Designing a minibinder against a Chitinophagaceae methyltransferase

The surface covered by the binder lies mostly at the C-terminal end of the target, a methylated-DNA--protein-cysteine methyltransferase from Chitinophagaceae. It takes in a helix with both charged and hydrophobic side chains, the loops beside it, and the strand that ends the chain. The 86-residue minibinder lays its first helix against the target's helix and loops, and pairs its fourth strand with the target's strand. Every structure and every effect on binding described here is computed, not measured.

Target sequence: MKKPNIQQQTPLDIQSGIPSDVPSDIPTGTPSYTHSIITPVGALTIIGDAQAINELTFKEELPVTHGPLPDTFRLCIEELEAYFAGSLQQFTFPIAQPGTAFQQTVWQQLTMIPYATTISYMQLAKRINNPKSIRAVGTTNGKNRIAIVVPCHRVIGSDGSLTGYAGGIWRKKWLLEHEIKQKFGSLELF

Starting binder sequence: MPELDFDADPSDSPEIDAENPGIIFLAVVYEYLNAGATRPFDFIVNGRRYRLALEDDDGERFAVIRAVDTGEPVLRLRLFPDYRPR

Backbone model:
């Protein structure tokens, strides 16, 4: 694809951005769907619409949408299942999460971190040409609402701190272990 | 986490302050294997020295992190038979 990640698409052909007065959590006034799947790292809640997935989070049970889901959800579920089975290394379904221009820059750089690869927070800050922004980069990494697909678990630092992985340290460890096993071999921890 | 130089002398071992050493062990193994390194690599986490090395046992190859002071493993990865360092 010409673009590796779609974070700010709208069907209304407004410039590349979402109106700035819209809350960053859930788009107001658009139909949305909620679904949940069981994964090895717990229940994963999927929120989105026919255009894009907006949220993948490790929330507890939520009311789910009854009735048919858009094709974006079918693709998302299929690819997540393949990821956990170890047969998929790169996601293709569209995503869009609201955020500031700085946040969008950080999350876009996260999507460029290859499978079974890690970088430091300093390296991430350097990739956005702002090495003095490590704290803000770490905060933004932890505010990622599209788990796994925007791979904030691949950034290494003071995990479990205010700048750590939003899904918790055990999920970050599990995801890193999962990816190393698929690429390199069988893992034992002591 | 500092940049890792897998060709560095052990006297220049990186020192890492970690809230979660297990994440650091995984990261070091990730970088070591992705770099295709073959030499033992020493690093210090929270004041304790560790060594990552490739080990052969019964015709199988492993990447193993051991605490240097006790020799006990903290991470052991049985590599796929077709793994090749660069």

All mutations are in the binder, and each variant is built on the best design so far and compared with it.

1. The first variant changes aspartate 17 to glutamate, at a position in the first helix with no consistent target contact. Basically, the mutation leaves predicted binding where it was. The longer side chain just grazes the target's Ser158 and Asp159, and binder Leu77 picks up a contact with target Phe184, but apparently neither adds much. The starting design is kept.

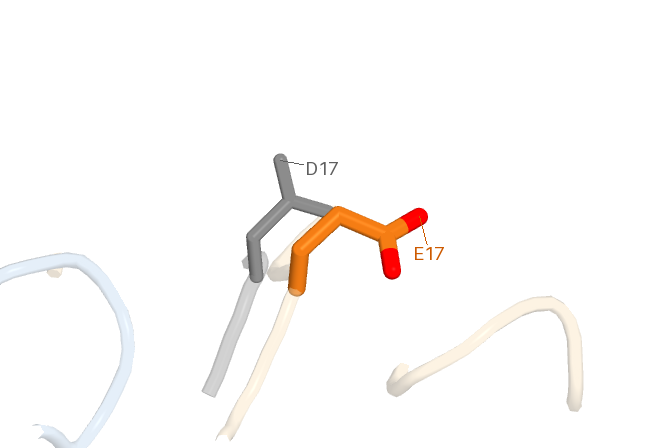
Aspartate 17 (gray) to glutamate (orange), with no target residue, otherwise shown in blue, near enough to draw. Only one of the repeated predictions is pictured each time, with dashes for its possible hydrogen bonds; a bond that most other predictions lack is treated as absent in the text.

2. This variant combines asparagine 20 to valine with glycine 22 to glutamine, both in the first helix. Asn20 rests against the target's Ile169, while Gly22 has no regular partner. The variant's affinity is estimated to be higher than that of the starting design. Gln22 hydrogen-bonds to target Lys173 and lies against both that lysine and Leu189, whereas Val20 only brushes target Gly160, Ser161 and Thr163. The binder also shifts: its Glu19 meets target Trp170 and its Leu26 reaches target Ile180 and Leu187, while its Ile23 and Asn34 leave target Ile156 and Phe184, respectively. A glutamine bridging the target's helix and strand is an attractive explanation, but the mutations are not tested separately. Both are carried forward.

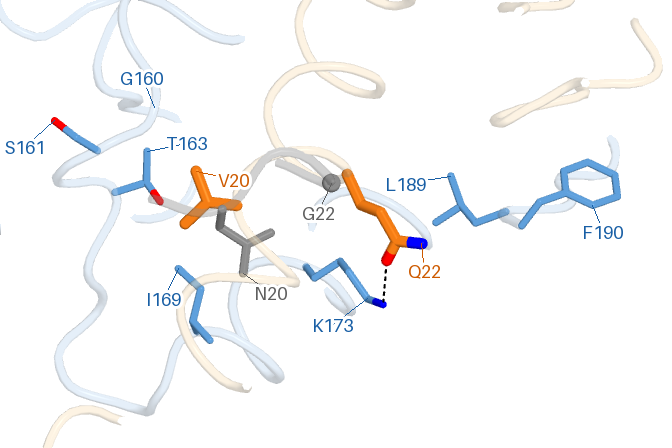
Asparagine 20 to valine and glycine 22 to glutamine, with target Gly160, Ser161, Thr163, Ile169, Lys173, Leu189 and Phe190.

3. Here the mutations are leucine 26 to alanine and leucine 79 to arginine. Leu26, in the first helix, sits against target Glu177, Ile180 and Leu187, and Leu79, in the fourth strand, skims target Phe184. In terms of predicted binding, the pair is a long step backward from the best design so far. The binder can no longer be placed reliably, so there are no new contacts to read. Alanine may leave a hydrophobic gap, or arginine may be poorly tolerated in place of leucine, or both.

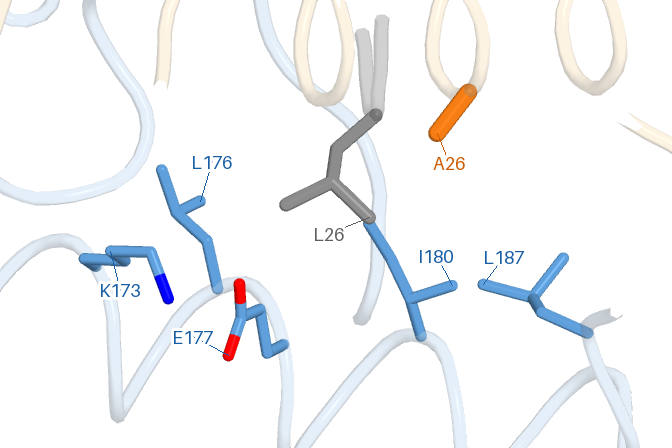
Leucine 26 to alanine, with target Lys173, Leu176, Glu177, Ile180 and Leu187.

4. Next, alanine 27 to glutamate accompanies phenylalanine 80 to alanine. Ala27, in the first helix, touches target Ile156. Phe80, in the loop after the fourth strand, lies across the target from Gln182 to Gly185 and shares a backbone hydrogen bond with its Phe184. Together the mutations push predicted binding sharply downward. No trustworthy arrangement of the complex emerges. Putting a charge against isoleucine and removing a broad aromatic contact are both plausible causes.

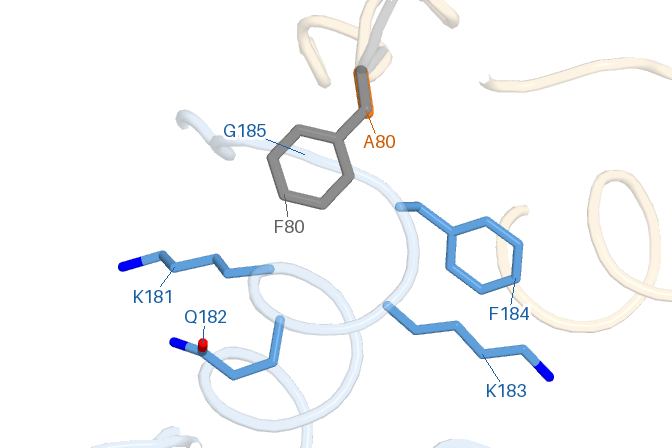
Phenylalanine 80 to alanine, with target Lys181 through Gly185.

5. This variant pairs proline 73 to tyrosine with leucine 79 to tyrosine. Pro73, just before the fourth strand, leans on target Phe190, and Leu79 has only its glancing contact with target Phe184. Affinity is estimated to be far lower than that of the best design so far. The binder's position is too uncertain for contacts to explain the loss. Bulky rings at either end of the strand might disturb its pairing, as might losing the rigidity of proline.

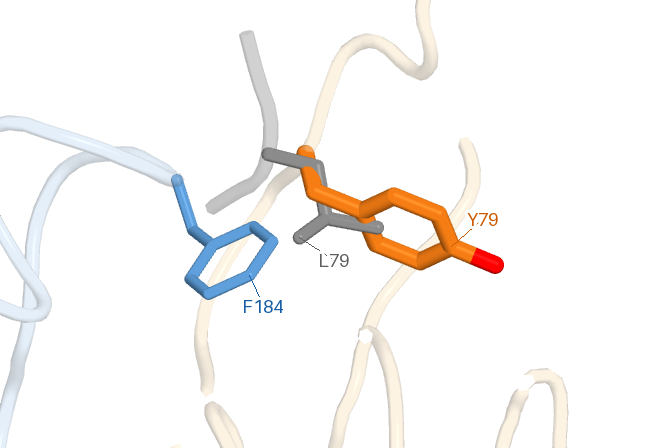
Leucine 79 to tyrosine, overlaid on the earlier design's pose, with target Phe184.

6. Within the fourth strand, valine 74 to lysine comes with arginine 76 to tyrosine. Their backbones hydrogen-bond to target Phe190 and Glu188, respectively, and the arginine side chain forms a salt bridge with that glutamate and lies against the phenylalanine. For modelled binding, this is a large setback. The backbone bonds survive and Tyr76 still meets target Phe190, but the salt bridge is gone, the binder shifts, and its Ile23 loses target Ile169. The missing charge pair is a reasonable suspect, although lysine also suits a strand less well than valine.

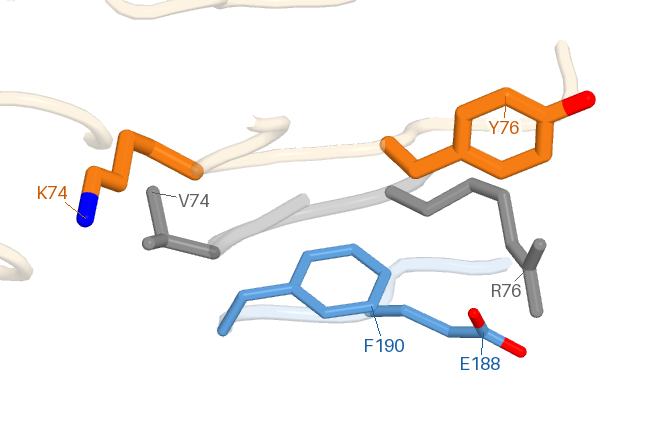
Arginine 76 to tyrosine and valine 74 to lysine, with target Glu188 and Phe190.

7. Proline 14 to valine alters a position early in the first helix that has no lasting contact with the target. Basically, it moves predicted binding neither up nor down. Valine finds no partner either, which probably explains the indifference. Elsewhere, binder Ile23 trades target Lys172 for Ile156, and binder Glu19 and Leu26 lose target Trp170 and Ile180, respectively, with no evident net cost. Proline stays.

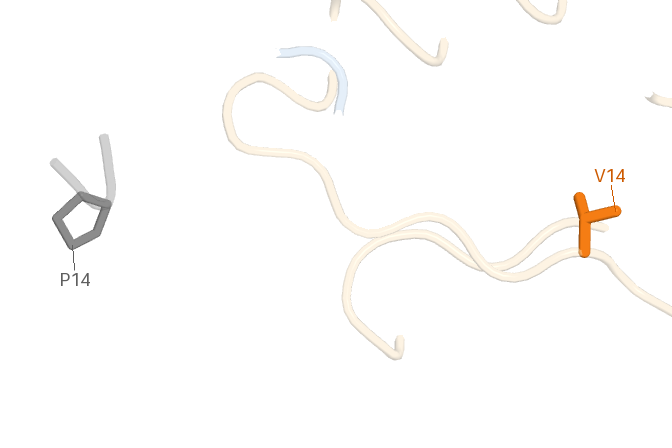
Proline 14 to valine, with the earlier binder overlaid on the new pose and no target residue near enough to draw.

8. Isoleucine 16 to phenylalanine is combined with phenylalanine 80 to glutamine. Ile16, in the first helix, just reaches target Ile169, while Phe80 covers the end of the target's helix. The variant's affinity is estimated to be lower than that of the best design so far. Phe16 makes no persistent contact. Gln80 keeps the backbone bond and packing with target Phe184 and hydrogen-bonds to the backbone of target Gln182, but lacks the ring's wider coverage. That may be the cost, though this variant alone cannot assign it.

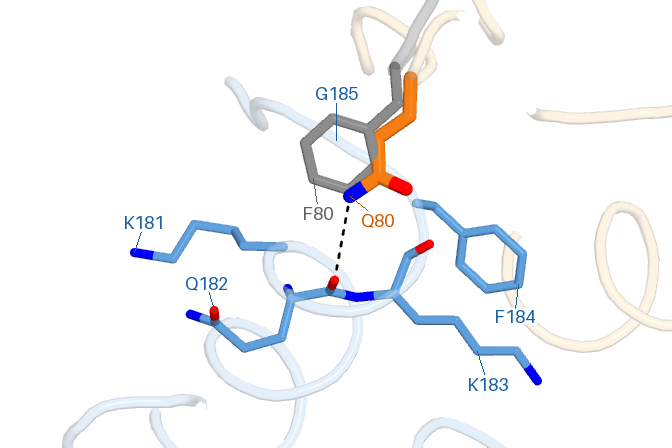
Phenylalanine 80 to glutamine, with target Lys181 through Gly185.

9. The mutations here are isoleucine 24 to lysine and leucine 79 to isoleucine. Ile24, in the first helix, rests on target Gly160, and Leu79 grazes target Phe184. In terms of predicted binding, they are a step backward. Lys24 lies against target Ile156 and hydrogen-bonds to the backbone of Gly157 beside it, while Ile79 remains as marginal as leucine. Among other changes, binder Glu19 exchanges packing against target Trp170 for a hydrogen bond to Thr163, and binder Tyr30 loses a bond to the backbone of target Ile180. These mixed changes give no clear explanation.

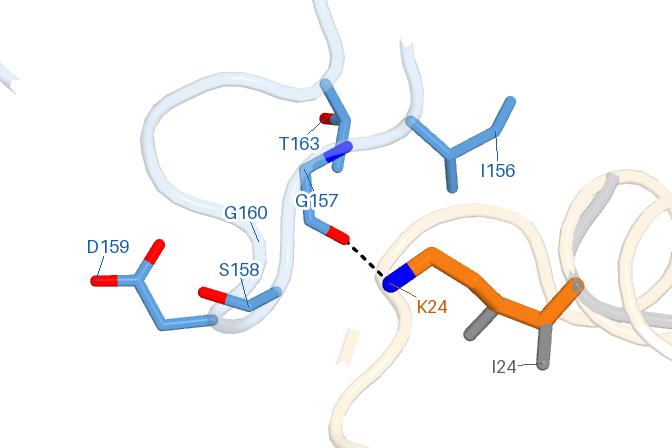
Isoleucine 24 to lysine, with target Ile156 through Gly160 and Thr163.

10. Phenylalanine 80 to asparagine, made alone, replaces the ring that spans target Gln182 to Gly185. Basically, it pushes predicted binding downward. Asn80 retains the backbone bond and contact with target Phe184, and adds a hydrogen bond to the backbone of target Lys183. The new bond apparently does not repay the lost packing.

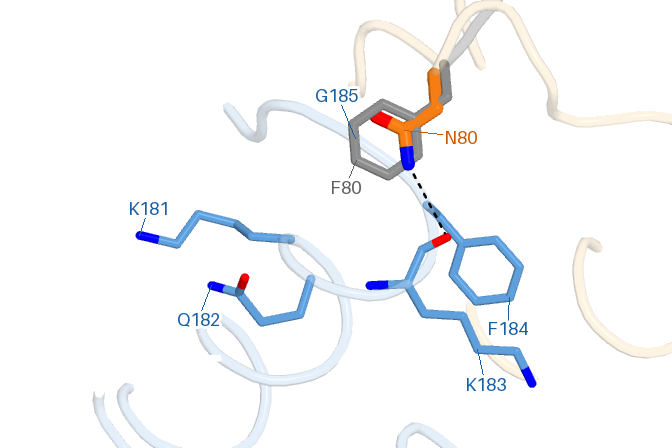
Phenylalanine 80 to asparagine, with target Lys181 through Gly185.

11. Phenylalanine 80 to glutamine now appears by itself, replacing the same ring around target Phe184. Its affinity is estimated to fall below that of the best design so far. Gln80 makes the same contacts as in variant 8, including the bond to the backbone of target Gln182. This mutation is therefore enough for a predicted loss without any change at position 16, probably because a flexible amide covers this surface less well than a ring.

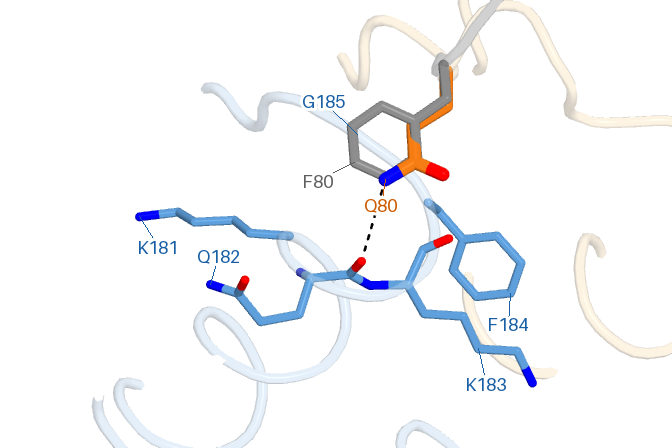
Phenylalanine 80 to glutamine, beside target Lys181, Gln182, Lys183, Phe184 and Gly185.

12. In the first helix, isoleucine 24 to leucine is paired with asparagine 34 to phenylalanine. Ile24 touches target Gly160, and Asn34 hydrogen-bonds to target Lys183 and the backbone of target Ala116. In terms of computed binding, this is a major step backward. Phe34 rests against target Thr117 but makes neither bond, and Leu24 only skims target Ile156 to Gly160 and Thr163. Losing the polar anchor is a plausible cause, but both variants that replace Ile24 fare worse, so that position may contribute.

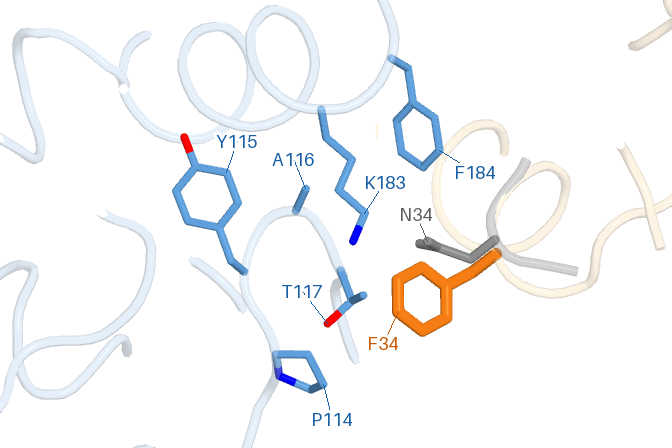
Asparagine 34 to phenylalanine, with target Pro114 through Thr117, Lys183 and Phe184.

13. Phenylalanine 80 to threonine puts a short, branched side chain where the ring meets target Gln182 to Gly185. The mutation pushes modelled binding downward. Only the backbone hydrogen bond to target Phe184 remains at this position. As with asparagine and glutamine, the likely problem is the loss of a broad nonpolar face.

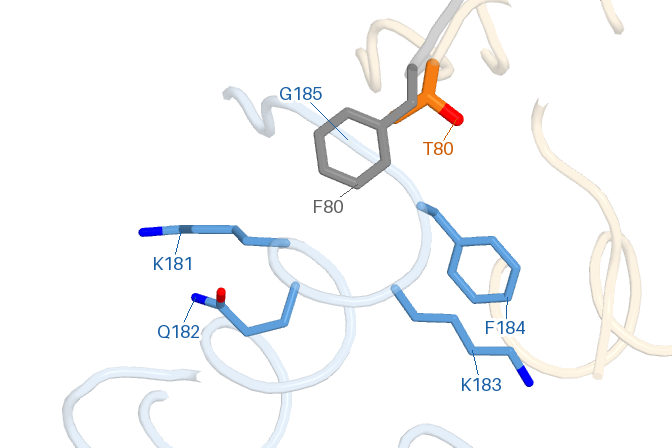
Phenylalanine 80 to threonine, with target Lys181 through Gly185.

14. Valine 74 to tyrosine changes a fourth-strand residue that engages target Phe190 through its backbone. The variant's affinity is estimated to be close to that of the best design so far. Tyr74 makes the same hydrogen bond and nothing more, which suggests that this side chain has little direct part in the interface. Valine is retained.

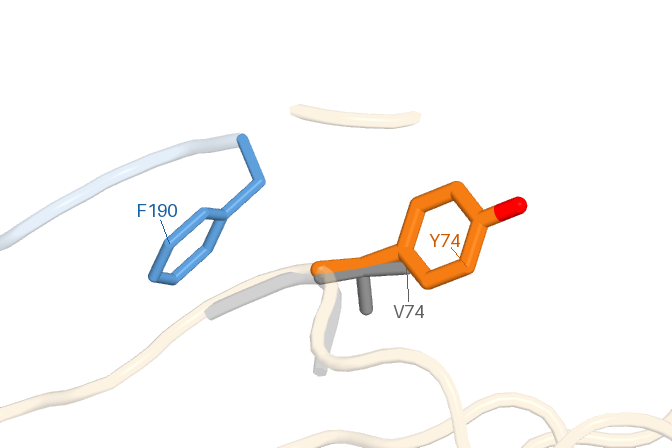
Valine 74 to tyrosine, with target Phe190.

15. Tyrosine 30 to methionine changes a first-helix residue lodged among target Ala116, Thr118, Leu176 and Ile180, with hydrogen bonds to the backbones of the latter two. In terms of predicted binding, it is an improvement over the best design so far. Met30 packs among the same residues without those bonds. Binder Leu26 gains target Leu189, binder Leu77 gains target Phe184, and binder Asn34 adds a hydrogen bond to target Thr117, while binder Ile23 and Val29 release target Leu176 and Ile180, respectively. Flexible, nonpolar methionine may fit this largely hydrophobic pocket more easily and let its neighbours settle. The mutation is carried forward.

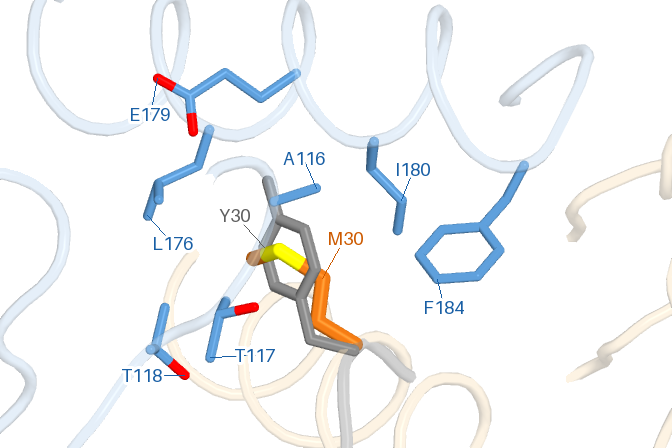
Tyrosine 30 to methionine, with target Ala116 through Thr118, Leu176, Glu179, Ile180 and Phe184.

16. Glutamate 31 to glutamine removes the charge from the adjacent helix position, which has no stable contact with the target. Basically, predicted binding stays level. Gln31 hydrogen-bonds to target Thr118 and binder Glu19 meets target Lys173, but binder Phe6 and Leu26 lose target Ser158 and Leu189, respectively. The changes may cancel, or the new bond may merely replace one to water. The mutation is not kept.

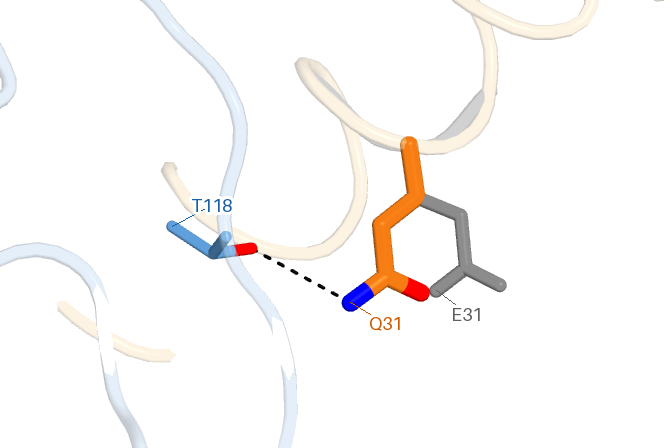
Glutamate 31 to glutamine, with target Thr118.

The best design overall is variant 15, which carries asparagine 20 to valine, glycine 22 to glutamine and tyrosine 30 to methionine. It is predicted to bind far better than the starting design, and its interface is modelled with confidence.

Final binder sequence: MPELDFDADPSDSPEIDAEVPQIIFLAVVMEYLNAGATRPFDFIVNGRRYRLALEDDDGERFAVIRAVDTGEPVLRLRLFPDYRPR

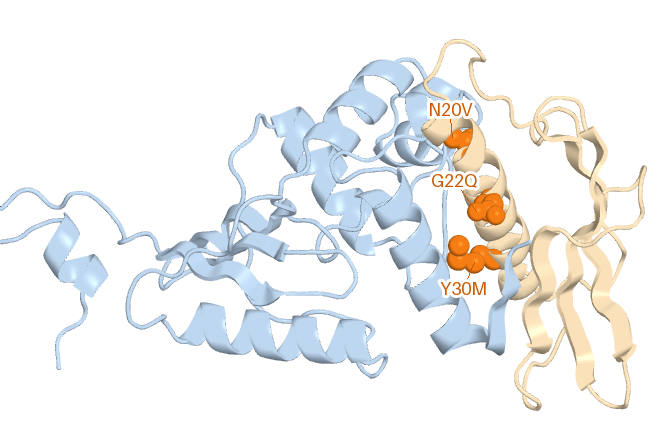
The whole final complex, with the target in pale blue, the binder in pale orange, and the side chains that differ from the start as orange spheres.

On the binder's first helix, the predictions favor a nonpolar face with polar anchors at its edges. Ile23, Leu26, Ala27 and Leu33 cover the target around Ile169, Ile180, Ile156 and Phe184. At position 30 methionine is preferred to tyrosine, the only gain traced to a single mutation. Hydrogen-bonding amides appear to suit position 22, facing target Lys173, and position 34, facing target Ala116, Thr117 and Lys183. Both inferences rest on paired mutations, so Gln22 is best kept together with Val20.

Along the fourth strand, the predictions favor backbone pairing through binder positions 74, 76 and 78, hydrophobic packing from Leu75 and Leu77, and an arginine at 76 opposite target Glu188. Just beyond it they favor phenylalanine at 80, where every smaller or more polar replacement tried is expected to weaken binding, even when it adds a hydrogen bond. With less certainty about the individual mutations, they argue against shrinking Leu26, putting a charge at 27, or replacing Ile24, Asn34, Pro73, Arg76 or Leu79. Changes at the fringe, at binder positions 14, 17 and 31, bring no predicted gain, and on this surface close packing generally appears to be worth more than an extra hydrogen bond.